Designing a nanobody against maltose/galactoside acetyltransferase

Target, bacterial maltose/galactoside acetyltransferase: MDDQDARARAGLLFDAAWPPYRTLKARAHDLCRRYNALDELDPARAEILPQLFAGLGPEAYVRGPLYVNCGFHTTIGARFFANFNLTLLDDVPVTIGDDVQLGPGVTIAAGTHPLLASERRHLTYPDGHTGGAEYGDPVVIEDRVWLGANVTVMPGVTIGHDAVVGAGSLVTHDVPAGWLVFGTPARPIREITEADSVHSPTSAVYGRLNSQRRPAGADGH

Starting nanobody, numbered sequentially along the chain: QVQLVESGGGLVQAGDSLRLSCAASGLPLKRYRMGWFRQAPGREREFVASISRNGFTYYGTDSVKGRFAISRDNAKNTMYLQMNSLKPEDTAVYYCAALGRRYYRPPEEYWGQGTQVTVSS

Folding the sequences together gives this model.
């Protein structure tokens, strides 16, 4: 029986019901259940996240509840923040950079299913097992991106560094770096520039804020 | 009118290097996920490497990871596979593929005709 994870990573049709996936996904779902049952300030929560993801940088904070289908396809950089109700469907790779912030209710979906209903039925494979057909295209969220509340990211999307996606957006196409986008489907609105600054260059208060970074878990957004 | 043409195969000795190319016509590769696959006689076609539209790379087995490197040059409409430290078990016909998976459009899948790589011991 072919390695269905290798097929998924290749961009081919793969069997999402492949028996080794059942164990790996069940482990990911159990880790999410344990994470979601712990008190927010319990230090044991931070110990679960590195077990869940294929890679996780330091100082991540995930408010939870957290719902991750695989985990073993997702790598996340440093200082990741996710507000309530992150749903991560990483049936194929998801890459998240440094300093990414997610509003509540964000959904990231890297996998998809055949549009023909007959191809979503159970298939009988040469070794006699039955399974589904799935494919997908990797999602990339570059450094310092902010996704607003209830943003949905569709398969194959790259969101360029420093971009901001407005709340409620459906992201179906790549987002250019440093742009504000929103809508259903999301459209580029305008470039983010220094004119958007809320700081005075002469303010000692703003200078101190710029020079001090808080740990991810202490940033309450 | 879509064509993918592999080149750069041949007969080499164990430990040698080869660079495979996949040149495309009739489609802009920058819009596609690209991949290399191989098939030895009597075996099923296996995944070797892929590269996303934005340059992220994925490899099929640990035995090729670290020895093989996939890359793309969108300006030349060409994809490459650098194969180092070749072993007799790397002997196969190597195929390139272009995979289009725009969620809101029919999926696309294009294959080249293959190039033979033979590694003698």
């Amino acid at each position: 029986m072919d390695d269905q994870d290798a097929r998924a990573r290749a961009g081919l049709l793969f069997d999402a019901a492949w028996p080794p996936y059942r164990t790996l996904k069940a482990r990911a779902h159990d880790l999410c259940r344990r994470y979601n049952a712990l008190d927010e300030l319990d230090p044991a929560r931070a110990e679960i996240l590195p077990q869940l993801f294929a890679g996780l940088g330091p100082e991540a904070y995930v408010r939870g509840p957290l719902y991750v289908n695989c985990g073993f396809h997702t790598t996340i950089g440093a200082r990741f923040f996710a507000n309530f109700n992150l749903t991560l469907l990483d049936d194929v790779p998801v890459t998240i950079g440094d300093d990414v912030q997610l509003g509540p209710g964000v959904t990231i979906a890297a996998g998809t299913h055949p549009l023909l209903a007959s191809e979503r039925r159970h298939l009988t494979y040469p070794d006699g097992h039955t399974g589904g057909a799935e494919y997908g295209d990797p999602v990339v969220i570059e450094d310092r991106v902010w996704l607003g509340a209830n943003v949905t990211v569709m398969p194959g999307v790259t969101i360029g560094h420093d971009a901001v996606v407005g709340a409620g957006s459906l992201v179906t196409h790549d987002v250019p770096a440093g742009w504000l986008v929103f809508g259903t489907p999301a459209r580029p609105i305008r470039e983010i520039t220094e004119a958007d600054s809320v700081h005075s260059p002469t303010s000692a208060v703003y200078g101190r804020l710029n020079s001090q970074r808080r740990p991810a878990g202490a940033d309450g957004h | 009118q879509v064509q993918l043409v592999e080149s750069g195969g041949g007969l080499v000795q164990a430990g040698d290097s080869l660079r495979l190319s996949c040149a495309a016509s009739g489609l802009p590769l920058k819009r596609y996920r690209m991949g290399w696959f191989r098939q030895a006689p009597g075996r099923e076609r296996e995944f070797v490497a892929s590269i996303s539209r934005n340059g992220f790379t994925y490899y099929g087995t640990d035995s090729v990871k670290g020895r093989f490197a996939i890359s793309r040059d969108n300006a030349k409409n060409t994809m490459y596979l650098q194969m180092n430290s070749l072993k007799p078990e790397d002997t196969a016909v190597y195929y390139c593929a272009a995979l289009g998976r725009r969620y809101y459009r029919p999926p696309e899948e294009y294959w080249g005709q293959g190039t033979q790589v033979t590694v003698s011991s």

All structures are computer models, and effects on binding are predicted from their interfaces rather than measured.

Mutant 1. The binder's CDR3 loop takes L to E at position 99 and P to I at position 107. L99 rests against target G11, and P107 grazes target Y135. The pair is predicted to impair binding greatly. No reliable pose emerges, but burying a carboxylate where leucine sat may be costly.

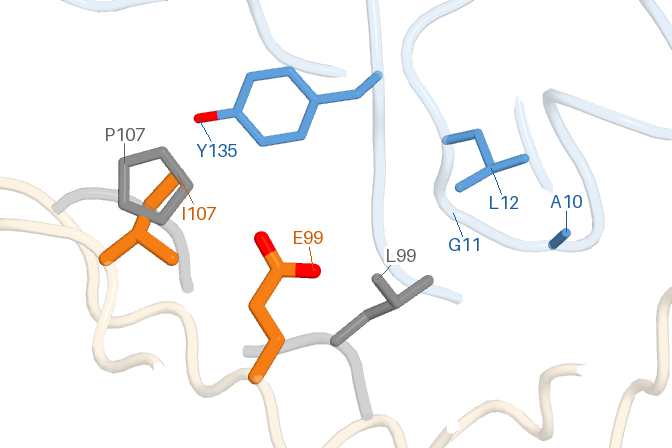
L to E at position 99 and P to I at position 107, with old side chains gray, new ones orange and target A10, G11, L12 and Y135 blue. Throughout, dashed lines are the polar contacts of just the one model drawn; some don't hold up in repeat predictions, and the text doesn't count them.

Mutant 2. The substitution is R to H at position 33 in CDR1. R33 forms a salt bridge with target D137, hydrogen-bonds to the target's R9 backbone and contacts its A10, G11 and P138. The mutant is predicted to bind worse. Its placement is uncertain; histidine, shorter and mostly uncharged, probably cannot replace both polar links.

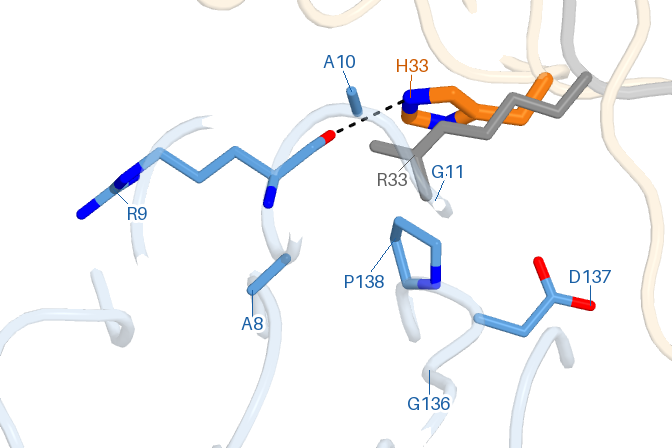
R to H at position 33, with target R9, D137 and P138.

Mutant 3. CDR2 takes R to D at position 53 and N to R at position 54. R53 pairs with target D174 and hydrogen-bonds to the target's G156 backbone, while N54 touches target V140 and hydrogen-bonds to target T158. A large loss is predicted, with no dependable pose. Charge reversal beside target D174 is one plausible cause.

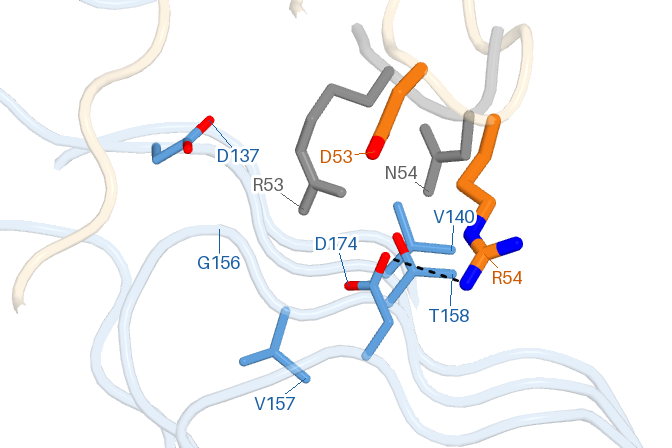
R to D at position 53 and N to R at position 54, with target G156, T158 and D174.

Mutant 4. L to E at position 99 comes with R to W at position 101. L99 meets target G11, and R101, also in CDR3, lies along target Y135, G136 and D137. The combination is predicted to be strongly deleterious, and its pose is unresolved. Sharing E99 with mutant 1 makes glutamate a suspect, though tryptophan may also be too bulky.

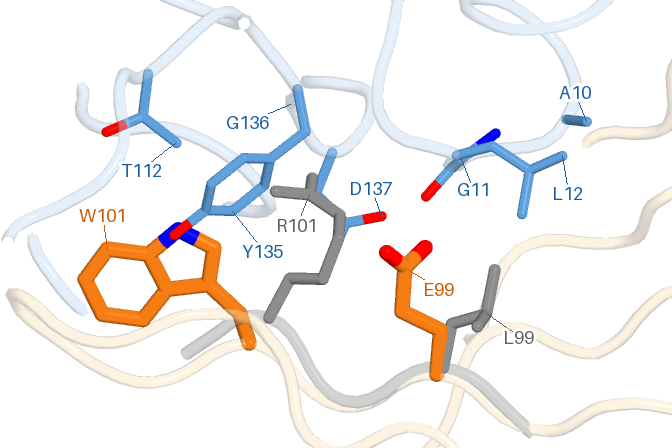
L to E at position 99 and R to W at position 101, laid onto the earlier pose, with target G11, Y135 and D137.

Mutant 5. R to F at position 101 alone replaces the arginine lying along target Y135 to D137. This is predicted to improve binding, and the mutant replaces the starting design as the running best. F101 keeps those neighbours and adds target T112 and P155, suggesting that the patch suits a flat, nonpolar ring. Elsewhere, the binder's G60 backbone gains a hydrogen bond to target R9.

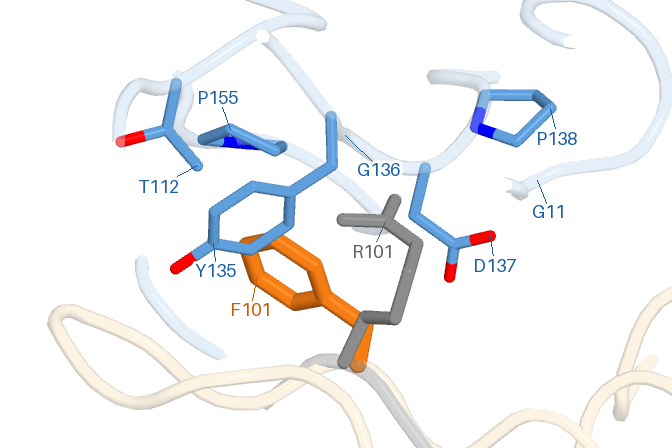
R to F at position 101, with target T112, Y135 and P155.

Mutant 6. S to F at position 50 in CDR2 accompanies F to P at position 101. S50 only brushes target R9, whereas F101 covers the patch around target Y135 and P155. The result is a predicted loss. The binder adopts a different pose, with F50 against target A10 and L12 and P101 lacking a lasting partner. The new packing apparently cannot make up for the old.

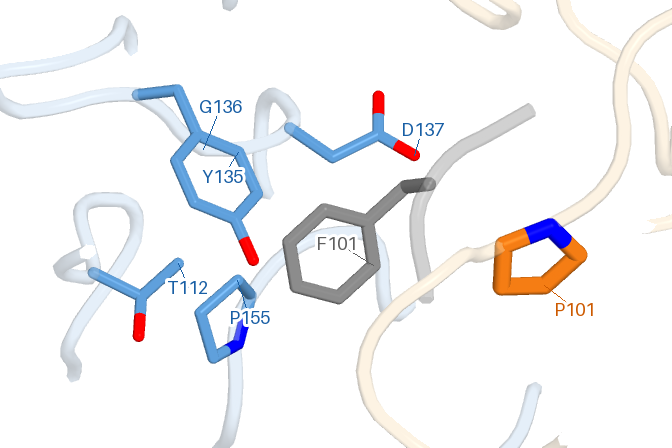
F to P at position 101, with target T112, Y135 and P155.

Mutant 7. The substitutions are R to N at position 33 and Y to F at position 104 in CDR3. R33 pairs with target D137 and touches target P138; Y104 skims target L115 and M154. Together they are predicted to impair binding. N33 still hydrogen-bonds to target D137, but a neutral amide may be a poor substitute for a salt bridge. F104 just reaches target L115.

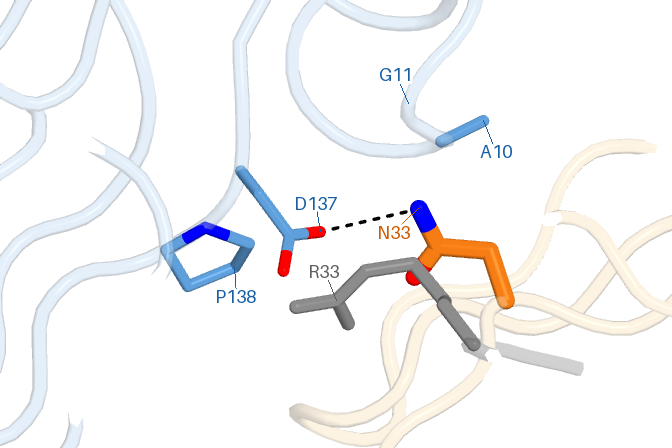
R to N at position 33, with target D137 and P138.

Mutant 8. F to L at position 101 joins Y to F at position 104. F101 spans the target's Y135 and P155 patch, while Y104 lightly meets target L115 and M154. This mutant is predicted to bind far worse and cannot be placed reliably. Position 101 may need a ring's shape as well as hydrophobicity, although the second substitution could contribute.

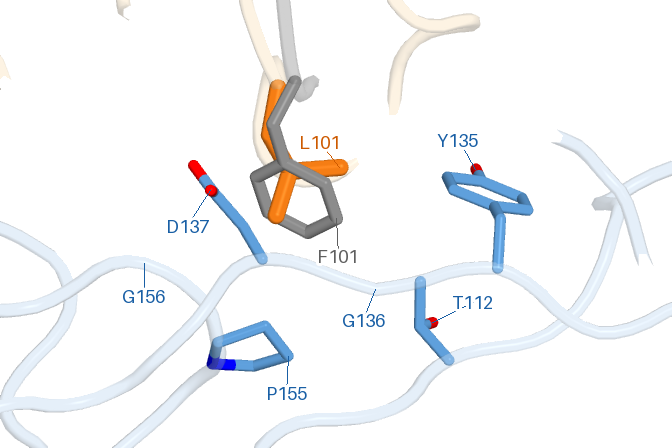
F to L at position 101, with target T112, Y135 and P155.

Mutant 9. CDR3 takes P to L at position 106 and E to S at position 109. The old residues only graze target Y135 and L12, respectively. The predicted loss is large, and no trustworthy pose results. Such light contacts do not explain it; perhaps proline helps hold the loop's shape.

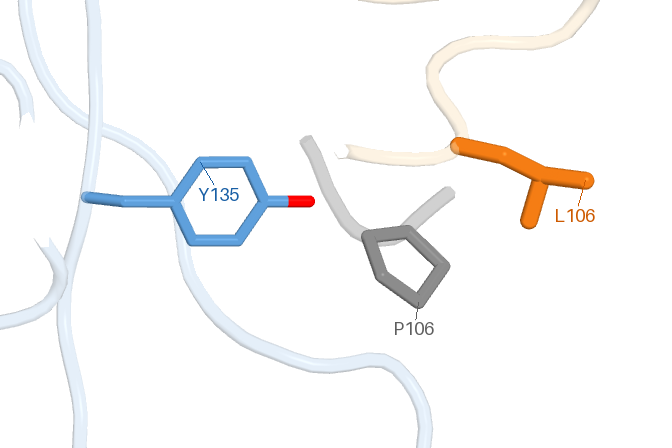
P to L at position 106, laid onto the earlier pose, with target Y135.

Mutant 10. T to I at position 57 in CDR2 accompanies L to R at position 99. T57 has no stable target partner, and L99 now only brushes target A10, G11 and L12. A predicted gain makes this the running best, with both substitutions kept. R99 hydrogen-bonds to the target's G11 backbone, while I57 makes no lasting contact. Arginine's reach and donor groups offer the likelier explanation, but neither substitution is tested alone.

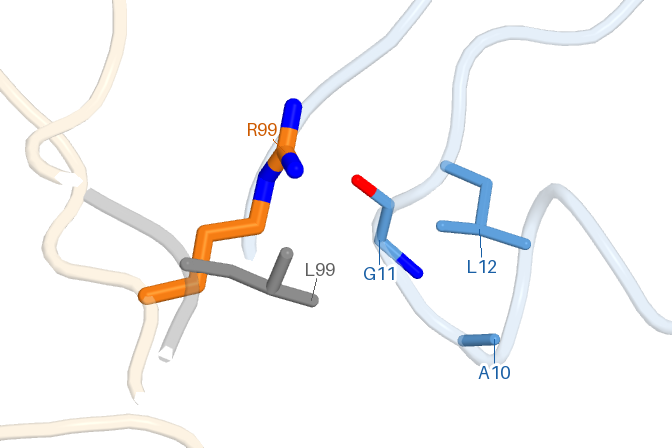
L to R at position 99, with target A10, G11 and L12.

Mutant 11. Two side chains trade places: R to F at position 99 and F to R at position 101. R99 bonds to the target's G11 backbone, and F101 covers target T112, Y135 to D137 and P155. The exchange is predicted to be strongly deleterious. In a shifted pose, F99 meets target L12, while R101 takes over the backbone bond and touches target Y135. Most of the ring's former patch is vacated, which probably matters.

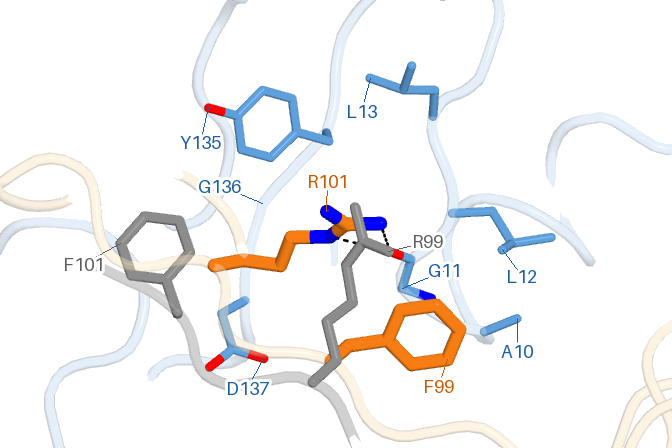
R to F at position 99 and F to R at position 101, with target G11, L12 and Y135.

Mutant 12. CDR1 takes L to F at position 29 and R to T at position 31. Neither old residue steadily touches the target. The pair is predicted to be beneficial and enters the running best. The new residues make no steady contact either, but binder R53 gains a salt bridge to target D137, and binder Y58 meets target P138. The effect may be indirect, through loop shape.

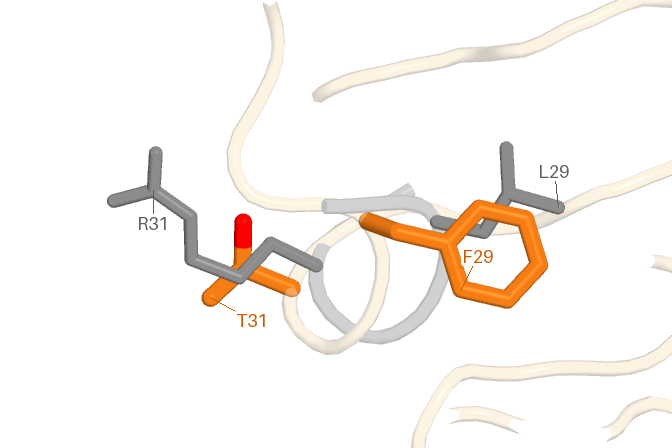
L to F at position 29 and R to T at position 31, with no target residue near enough to draw.

Mutant 13. F to K at position 56 in CDR2 comes with R to E at position 105 in CDR3. F56 lies against target T95 and V140, and R105 grazes target Y135. A large predicted loss follows. K56 retains only target T95, while E105 keeps the glancing contact. Losing the ring over valine and reversing a charge may both contribute.

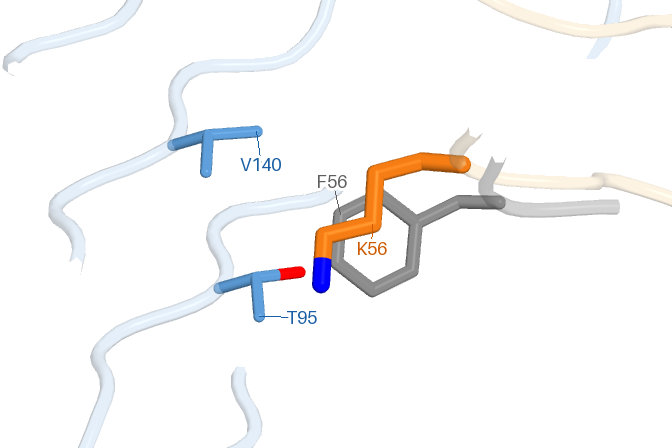
F to K at position 56, with target T95 and V140.

Mutant 14. The substitutions are F to Y at position 56 and Y to D at position 104. F56 contacts target T95 and V140, and Y104 now rests on target M154. The mutant is predicted to bind better and becomes the running best. Y56 stays on target V140 and hydrogen-bonds to target E142, while D104 merely skims target L115. The added hydroxyl plausibly helps, though its effect is not isolated.

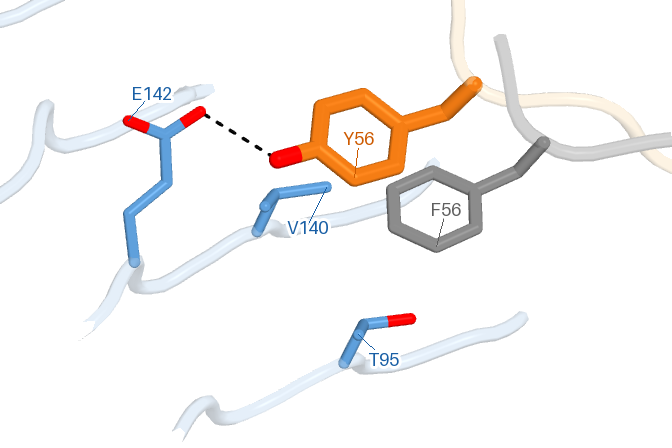
F to Y at position 56, with target T95, V140 and E142.

Mutant 15. N is tried at the ring's patch: F to N at position 101. F101 now contacts target T112, Y135 to D137, P155 and G156. This single substitution is predicted to impair binding severely. N101 hydrogen-bonds to the target's G156 backbone, which apparently cannot repay the loss of broad aromatic packing.

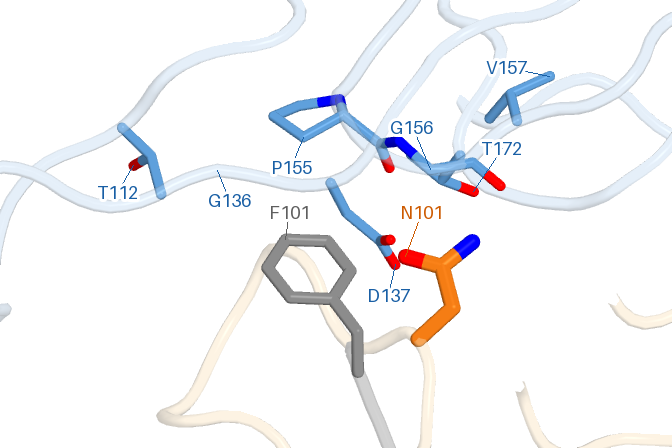
F to N at position 101, with target T112, P155 and G156.

Mutant 16. R to E at position 105 is now made alone. R105 lightly touches target L115 and Y135. The substitution is predicted to be deleterious. E105 keeps the same faint contacts, so they do not explain the loss; negative charge here may be unwelcome near a target surface bearing several acids.

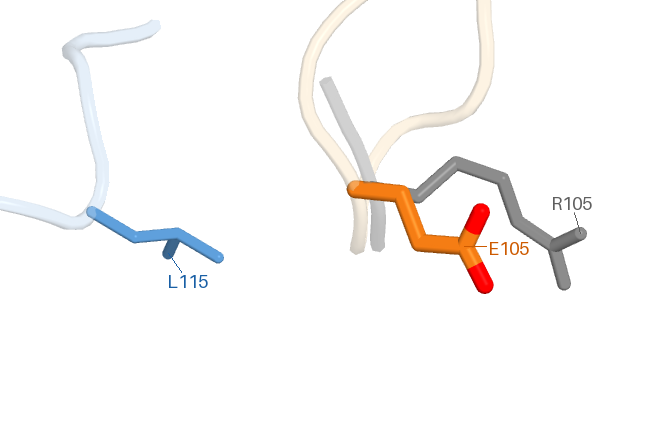
R to E at position 105, with target L115.

Mutant 17. Y to A at position 56 accompanies E to V at position 109. Y56 covers target V140 and bonds to target E142, while E109 brushes target L12. The mutant is predicted to bind far worse. Neither new residue holds a target contact. Alanine is probably too short to replace tyrosine, though losing E109, also replaced in mutant 9, may matter too.

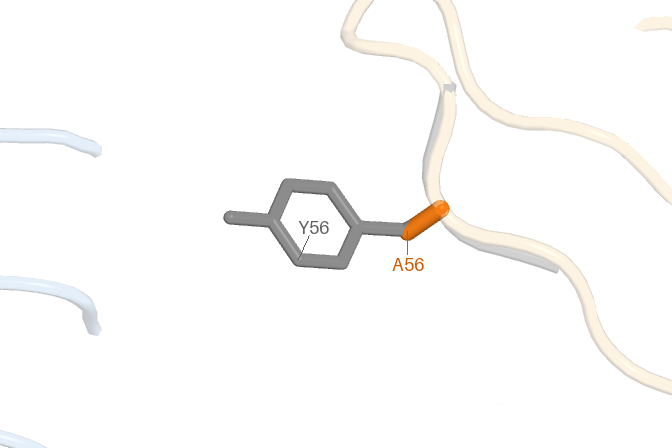
Y to A at position 56, with the old binder laid onto the new pose and no target residue near enough to draw.

The best design overall is mutant 14, which carries F29, T31, Y56, I57, R99, F101 and D104. It is predicted to bind far better than the starting nanobody, and its interface is modelled with confidence.

Final nanobody: QVQLVESGGGLVQAGDSLRLSCAASGLPFKTYRMGWFRQAPGREREFVASISRNGYIYYGTDSVKGRFAISRDNAKNTMYLQMNSLKPEDTAVYYCAARGFRYDRPPEEYWGQGTQVTVSS

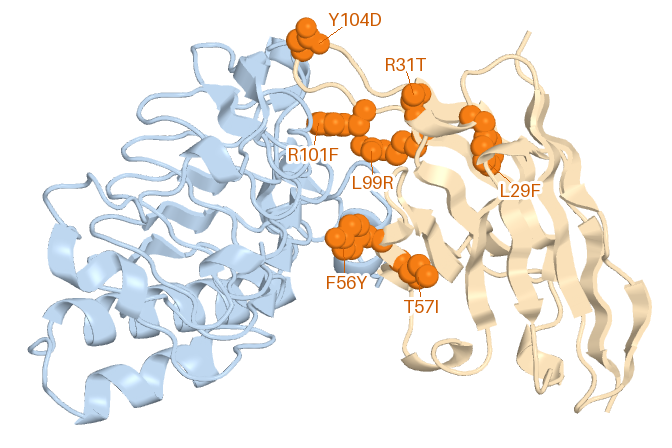
The final complex, with the target pale blue, the binder pale orange and side chains that differ from the start as orange spheres.

Against this target, the predictions favor well-placed aromatic rings supported by arginines. The clearest preference is phenylalanine at binder position 101, spread over target T112, Y135 to D137, P155 and G156. Position 56 appears to suit tyrosine, which combines packing on target V140 with a hydrogen bond to target E142.

Arginines at binder positions 33, 53 and 99 each join a backbone hydrogen bond to a salt bridge in the final model: R33 and R99 pair with target D137, and R53 with target D174. Binder F37 and F47 cover the target's R9, A10 and L12, and binder Y58 and Y103 add further packing, although these positions are never varied.

The predictions disfavor arginine or asparagine at binder position 101, histidine at 33 and glutamate at 105. With less certainty, because the substitutions come in pairs, they also disfavor acids at 53 or 99, removing the ring at 56, and replacing the CDR3 prolines or E109.